The site on this target, a bacterial Pleckstrin homology domain-containing protein from Corynebacterium, poses a problem of covering an uneven, largely nonpolar surface. Bulky tryptophans and small valines project from a helix, aliphatic side chains and threonines line the nearby strands, and loops add polar groups that need either water or a hydrogen-bonding partner.

The target sequence is: MAELKITEQRVTVELDWWEKVVARRSHLTVPRRAIQAVTLVDDACTAVGEGRRVSATRVRGLTYTGTITTEDGSRSSSFVACHGRGPGIVLELKDVTLDRIVISTAAAHRYAALLNPA

The starting design, a helical minibinder of 68 residues, is: SDPIDDAVKLFLRALDYAIEELKKKKDGISDEEEKEFFKKSKKDFLKNFPKEIQEKFEKRLEEILKNN

Modelled complex:
Amino acid sequence: MAELKITEQRVTVELDWWEKVVARRSHLTVPRRAIQAVTLVDDACTAVGEGRRVSATRVRGLTYTGTITTEDGSRSSSFVACHGRGPGIVLELKDVTLDRIVISTAAAHRYAALLNPA
Amino acid sequence: SDPIDDAVKLFLRALDYAIEELKKKKDGISDEEEKEFFKKSKKDFLKNFPKEIQEKFEKRLEEILKNN
């Protein structure tokens, strides 16, 4: 399951060995300031929504991992790493080439607290 | 298509790639090292899924490996 490494300057999505293979990348790092919104979700794979696979693998009901886009006018790009029907976190981004990150994680509340300190 | 069958195929394709990368880094590996890598990789892959799915995956994987 993917993990977030959160510093004052950066957020890195660290992938499991098989996620790296199917997503064709070793990790994903964004500036912390690029994060505009953090949303906790009960089912990360449902929160992904509709999209076209760019470099992603989907096994229905089991995993959706990689990069997807929508083509509804302004081509939005999302990185997803979701598995099963478990909770997760959605990060909405600006000023970077990626608009959204969606991951499955049991640590979603902890990550949200780290990204939005009191 | 059957999601379990698709998941087994995904795992086996990803594992083949990972084993080839490991062999290049270590200039070959023993049969025992490969068996341990297989066991660990399967555990790491399956830990993200419910137990029912893990059991179905294991059964299907065994069937595929027996038919070779």

All structures and binding outcomes here come from computation, not from measurement.

At the start, the binder's first helix lies against target W17, V21, V22, T57 and V59. Its second helix meets target W17, W18, M1 and H83, while the following loop and third helix reach target L62. Each design adds one mutation to the best binder so far, called the incumbent.

## Design 1: D6->E

The way I read the prediction, D6->E is a non-event for binding. In the first helix, aspartate and glutamate both rest against target V59. The extra methylene keeps the charge and finds no new partner, and the starting design remains the incumbent.

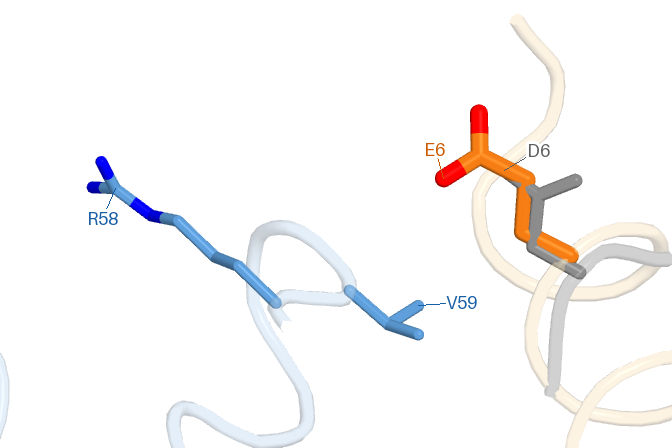
Binder D6->E beside target R58 and V59, with the old side chain in gray, the new one in orange and target residues in blue. Dashes in these pictures mark polar contacts in a single prediction; the discussion ignores those that don't recur across predictions.

## Design 2: E32->K

In models of the complex, the E32->K variant binds about as favorably as the incumbent. Neither side chain at this second-helix position keeps contact with the target, which probably explains why even a charge reversal passes unnoticed. E32 stays.

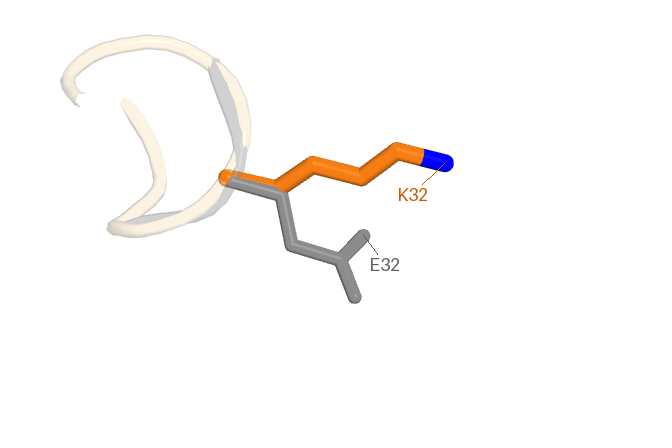
Binder E32->K, with no target residue near enough to draw.

## Design 3: N48->S

If the binder is given N48->S, it is predicted to bind the target better. At the end of the second helix, serine keeps asparagine's hydrogen bond to the target M1 backbone and its contact with target H83, but stops packing against M1. Binder S41 also gains a backbone hydrogen bond to target W17, so the shorter side chain may let the helix settle more comfortably. This design becomes the incumbent.

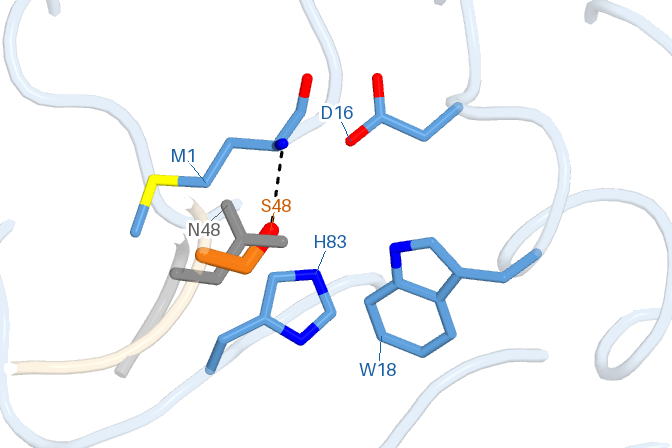
Binder N48->S with target M1, D16, W18 and H83.

## Design 4: F11->N

Engineered into the incumbent, F11->N greatly loosens predicted binding. The phenylalanine, in the first helix, lies against target W17; with asparagine, the binder cannot be placed reliably on the target. A small polar amide is presumably a poor substitute for a broad ring beside an indole. F11 is retained.

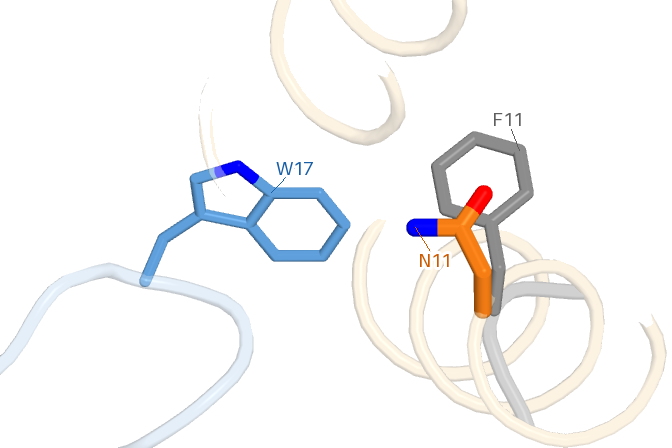
Binder F11->N beside target W17.

## Design 5: S48->P

As a variant of the incumbent, S48->P is predicted to be a weaker binder. Proline touches target M1 and H83 but loses the hydrogen bond to the M1 backbone. Although binder F49 gains target G84, binder S41 loses its bond to target W17 and binder I53 leaves target L62. Unlike serine and asparagine, proline cannot donate a hydrogen bond, and its rigid ring may also distort the helix end. S48 stays.

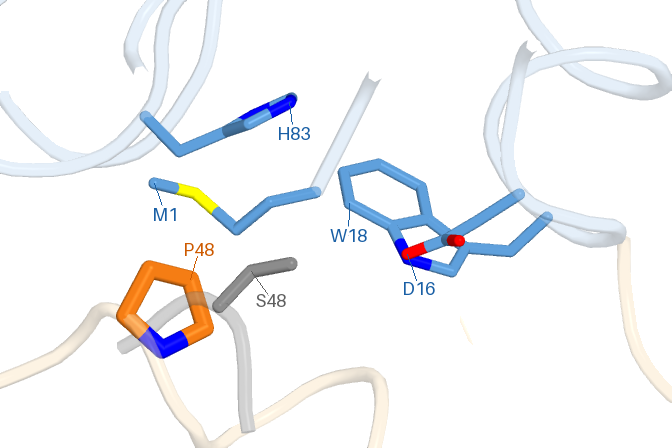
Binder S48->P with target M1, D16, W18 and H83.

## Design 6: L10->V

A smaller side chain in the first helix, L10->V, leaves modelled binding about as it is. Leucine touches target V22 and T57, whereas valine reaches only T57. The V22 contact thus seems dispensable, but with nothing gained, the incumbent keeps L10.

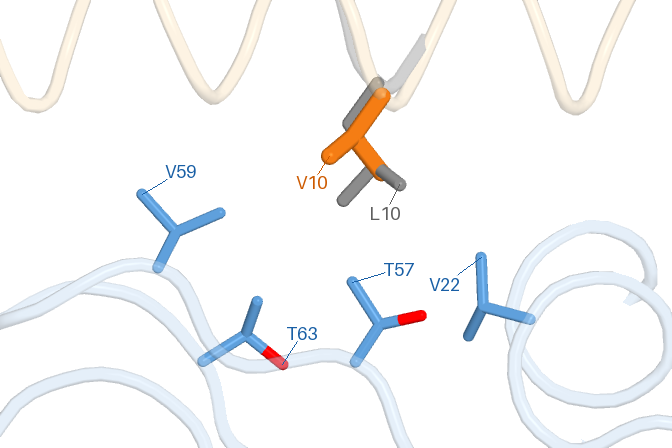
Binder L10->V among target V22, T57, V59 and T63.

## Design 7: K42->E

As I see the computed result, K42->E makes no real difference to binding. This second-helix position has no lasting contact with the target as either lysine or glutamate, so its charge appears to matter little. The mutation is not carried forward.

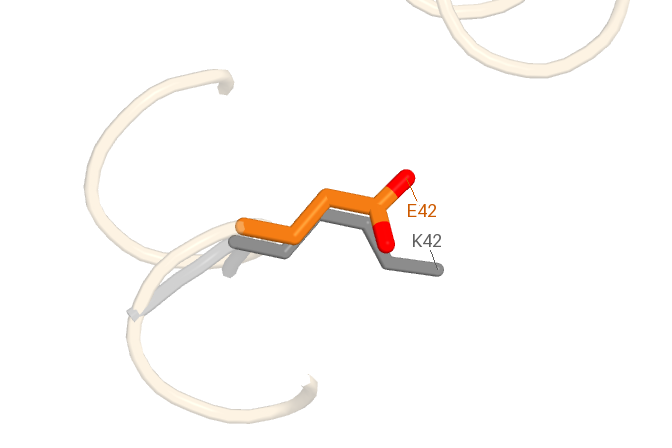
Binder K42->E, with no target residue within drawing range.

## Design 8: D44->N

In the simulated complex, the D44->N variant binds about as well as the incumbent. Aspartate, in the second helix, only grazes target D16, W17 and W18, while asparagine rests against W17 and hydrogen-bonds to it. A new hydrogen bond need not be a net gain, and this one may simply replace bonds to water. D44 stays.

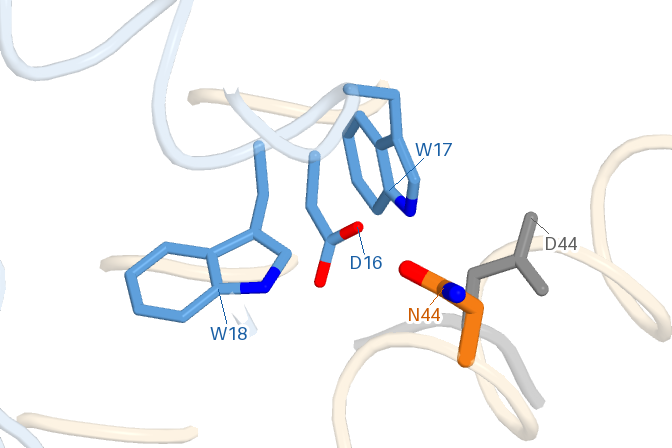
Binder D44->N near target D16, W17 and W18.

## Design 9: Y17->F

Given Y17->F, the binder is expected to hold the target much as before. Either ring at this first-helix position leans on target V21, which suggests that the tyrosine hydroxyl adds little. The incumbent is unchanged.

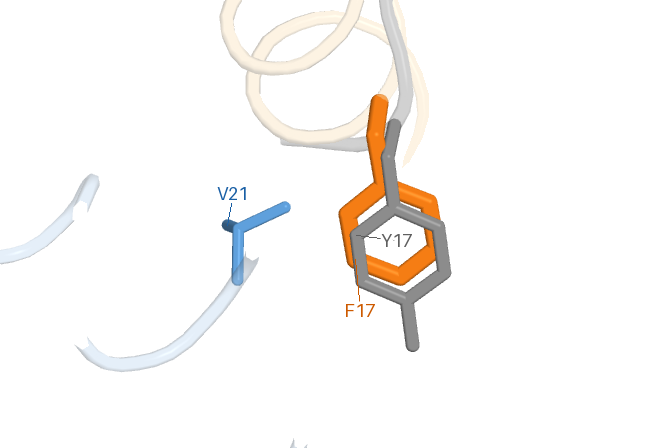
Binder Y17->F beside target V21.

## Design 10: F49->H

Built into the incumbent, F49->H sharply loosens computed binding. Phenylalanine reaches from the loop after the second helix to target L62, and the histidine variant has no dependable bound arrangement. The smaller, more polar imidazole probably makes a poor partner for this greasy patch. F49 stays.

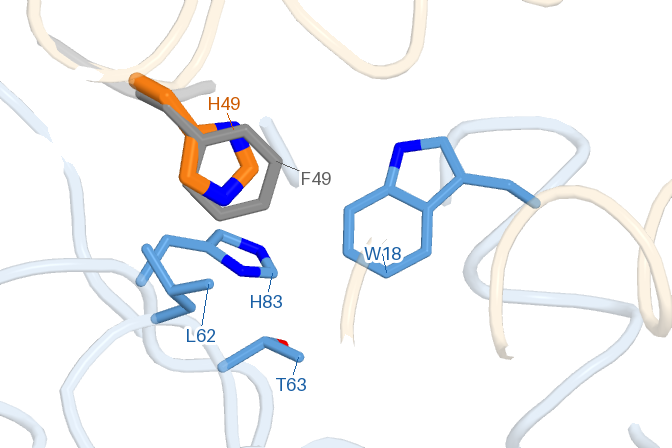
Binder F49->H among target W18, L62, T63 and H83.

## Design 11: F45->Y

The F45->Y variant of the incumbent is modelled as a far weaker binder. F45, in the second helix, sits against target W18, but with tyrosine the binder's placement becomes uncertain. The only addition is a hydroxyl, which may lack room or a polar partner, though there is no trustworthy structure to confirm either. F45 is kept.

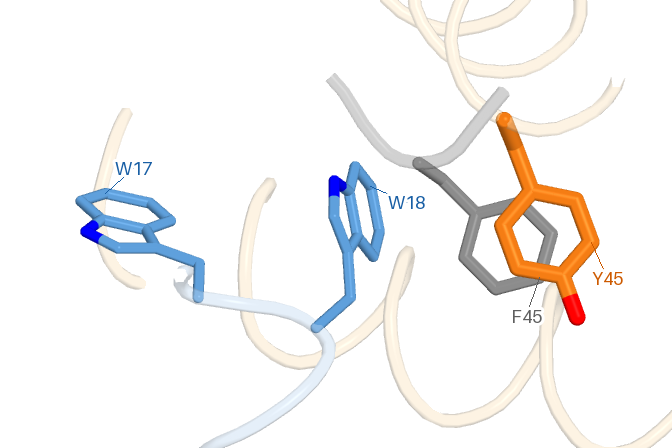
Binder F45->Y with target W17 and W18.

## Design 12: F11->L

An aromatic-to-aliphatic swap, F11->L, weakens predicted binding. Leucine fails to maintain the contact that phenylalanine makes with target W17. Taken with the asparagine result, this suggests that being nonpolar is not enough and that the ring's reach and flat face matter too. The incumbent keeps F11.

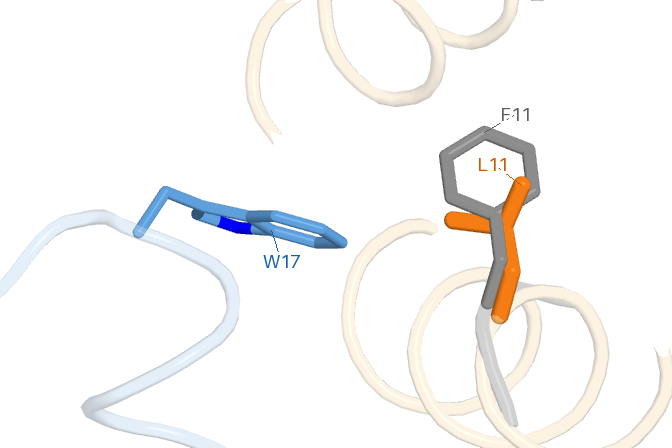
Binder F11->L beside target W17.

## Design 13: L10->I

On my reading of the model, L10->I is a loss for binding. Isoleucine keeps target T57 and trades V22 for V59, while binder L15 loses target W17. Valine also gives up V22 and also branches at the beta carbon, without penalty, so neither feature alone explains the loss. Isoleucine's particular shape may instead nudge the first helix out of position. L10 stays.

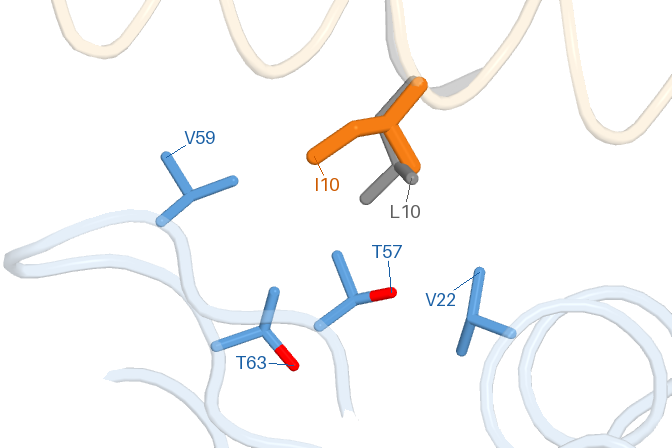
Binder L10->I among target V22, T57, V59 and T63.

## Design 14: I53->R

In the computed complex, the I53->R variant binds less favorably than the incumbent. Both side chains reach target L62 from the third helix, so the contacts alone do not explain the difference. Placing a charge beside a nonpolar patch is one plausible cost. I53 is retained.

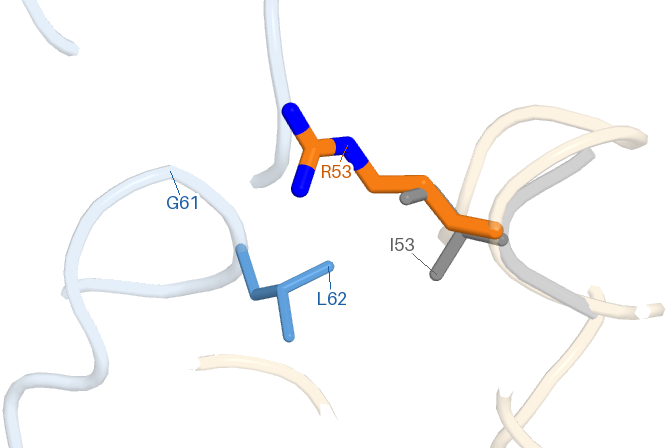
Binder I53->R near target G61 and L62.

## Design 15: A18->H

If the binder receives A18->H, it is predicted to bind the target far better. Alanine in the first helix already touches target W17, and histidine keeps that partner, while binder F49 gains a contact with target H83. An imidazole offers the indole much more surface than a methyl group does, which may account for some of this large gain. The design becomes the incumbent, carrying H18 and S48.

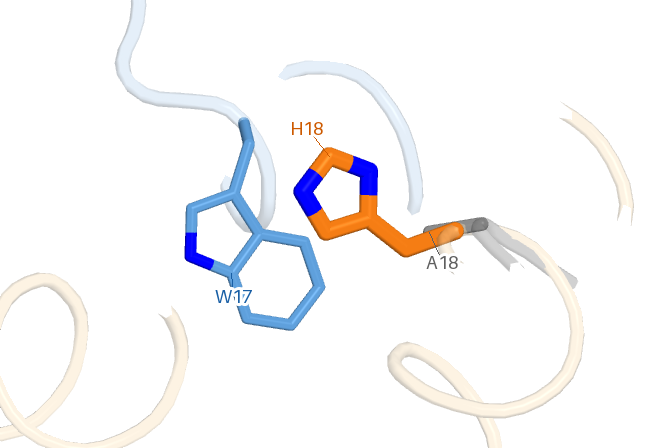
Binder A18->H beside target W17.

## Design 16: I19->L

Introduced into the incumbent, I19->L roughly preserves predicted binding. Neither isomer steadily engages the target from this first-helix position. Binder F49 loses target H83 at no evident cost, which hints that this contact is not the main source of the gain from H18. I19 stays.

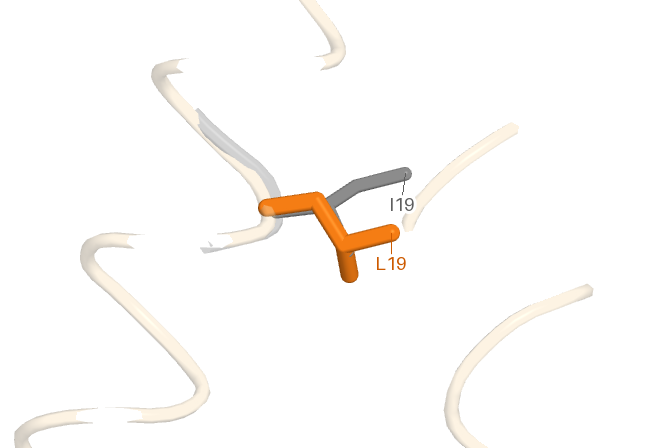
Binder I19->L, with no target residue close enough to show.

## Design 17: A7->L

As a variant of the incumbent, A7->L is a stronger binder in the model. Alanine in the first helix only brushes target V59 and L62, whereas leucine packs against both, and binder F49 gains target T63. The longer aliphatic side chain probably fills spare room over these nonpolar strand residues. L7 joins H18 and S48 in the new incumbent.

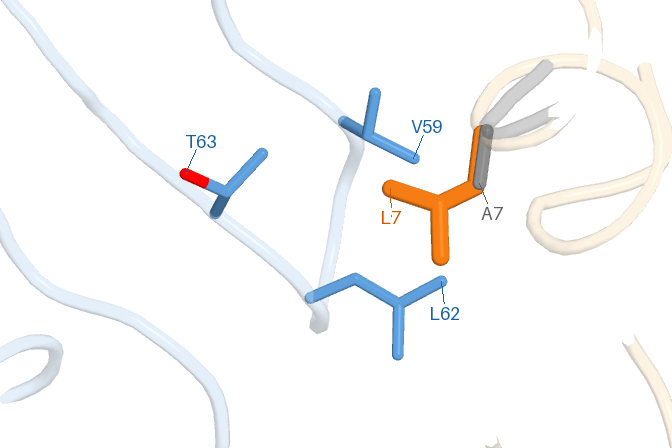
Binder A7->L with target V59, L62 and T63.

## Design 18: F49->K

A charge placed in the loop, F49->K, severely weakens modelled binding. In the incumbent, F49 nestles among target W18, L62, T63 and H83, but lysine merely skims W18. Binder S48 also loses both its hydrogen bond to target M1 and its contact with H83. A flexible, charged chain seems unable to fill the ring's place or support its neighbor, and the mutation is dropped.

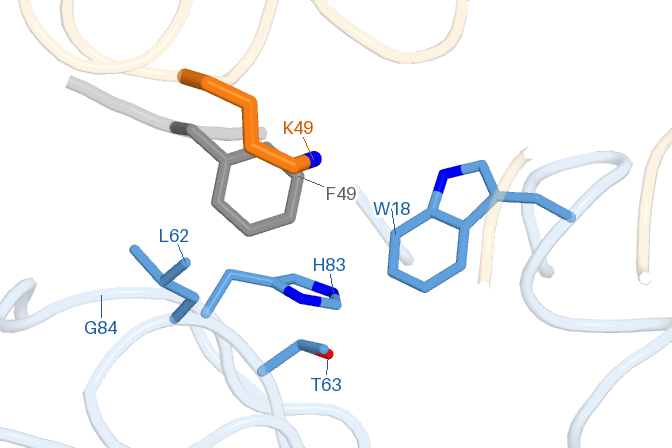
Binder F49->K among target W18, L62, T63, H83 and G84.

## Design 19: F49->Y

The way I see it, F49->Y is a large loss for predicted binding. Tyrosine hydrogen-bonds to the target L62 backbone and touches L62, H83 and G84, but gives up W18 and T63. Binder S41 also loses its backbone hydrogen bond to target W17. Satisfying the hydroxyl may pull the ring from its seat, and as with histidine and lysine, added polarity seems ill suited here. F49 stays.

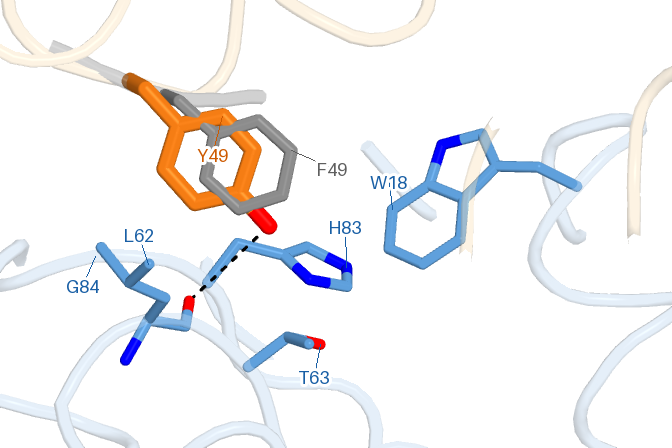
Binder F49->Y among target W18, L62, T63, H83 and G84.

## The resulting binder

The best design overall combines A7->L, A18->H and N48->S. It is predicted to bind far better than the starting design, and its interface is modelled with confidence.

Its sequence is: SDPIDDLVKLFLRALDYHIEELKKKKDGISDEEEKEFFKKSKKDFLKSFPKEIQEKFEKRLEEILKNN

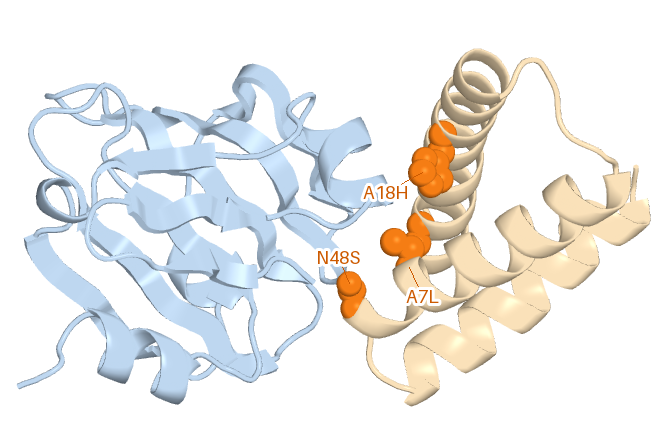
The whole final complex, with the target in pale blue, the binder in pale orange and the side chains that differ from the start as orange spheres.

The predictions favor a binder that meets the target's tryptophans with rings. Binder F11 and H18 lie against target W17, binder F45 lies against target W18, and binder F49 sits among target W18, L62, T63 and H83. Phenylalanine is preferred over every alternative tried at binder positions 11, 45 and 49, and histidine is much preferred over alanine at 18.

Around these rings, the models favor aliphatic side chains over the target's strands: leucine at binder position 7 for target V59 and L62, leucine or valine at 10 for target T57, and isoleucine at 53 for target L62. At binder position 48 they favor serine, a small residue that can hydrogen-bond to the target M1 backbone. Binder positions 6, 17, 19, 32, 42 and 44 tolerate the mutations tried but gain nothing from them.

The predictions argue against proline at binder position 48, isoleucine at 10, arginine at 53 and loss of the ring at 11. Above all, they argue against polar groups at the three phenylalanine positions, where at 45 and 49 even one added hydroxyl carries a large predicted cost.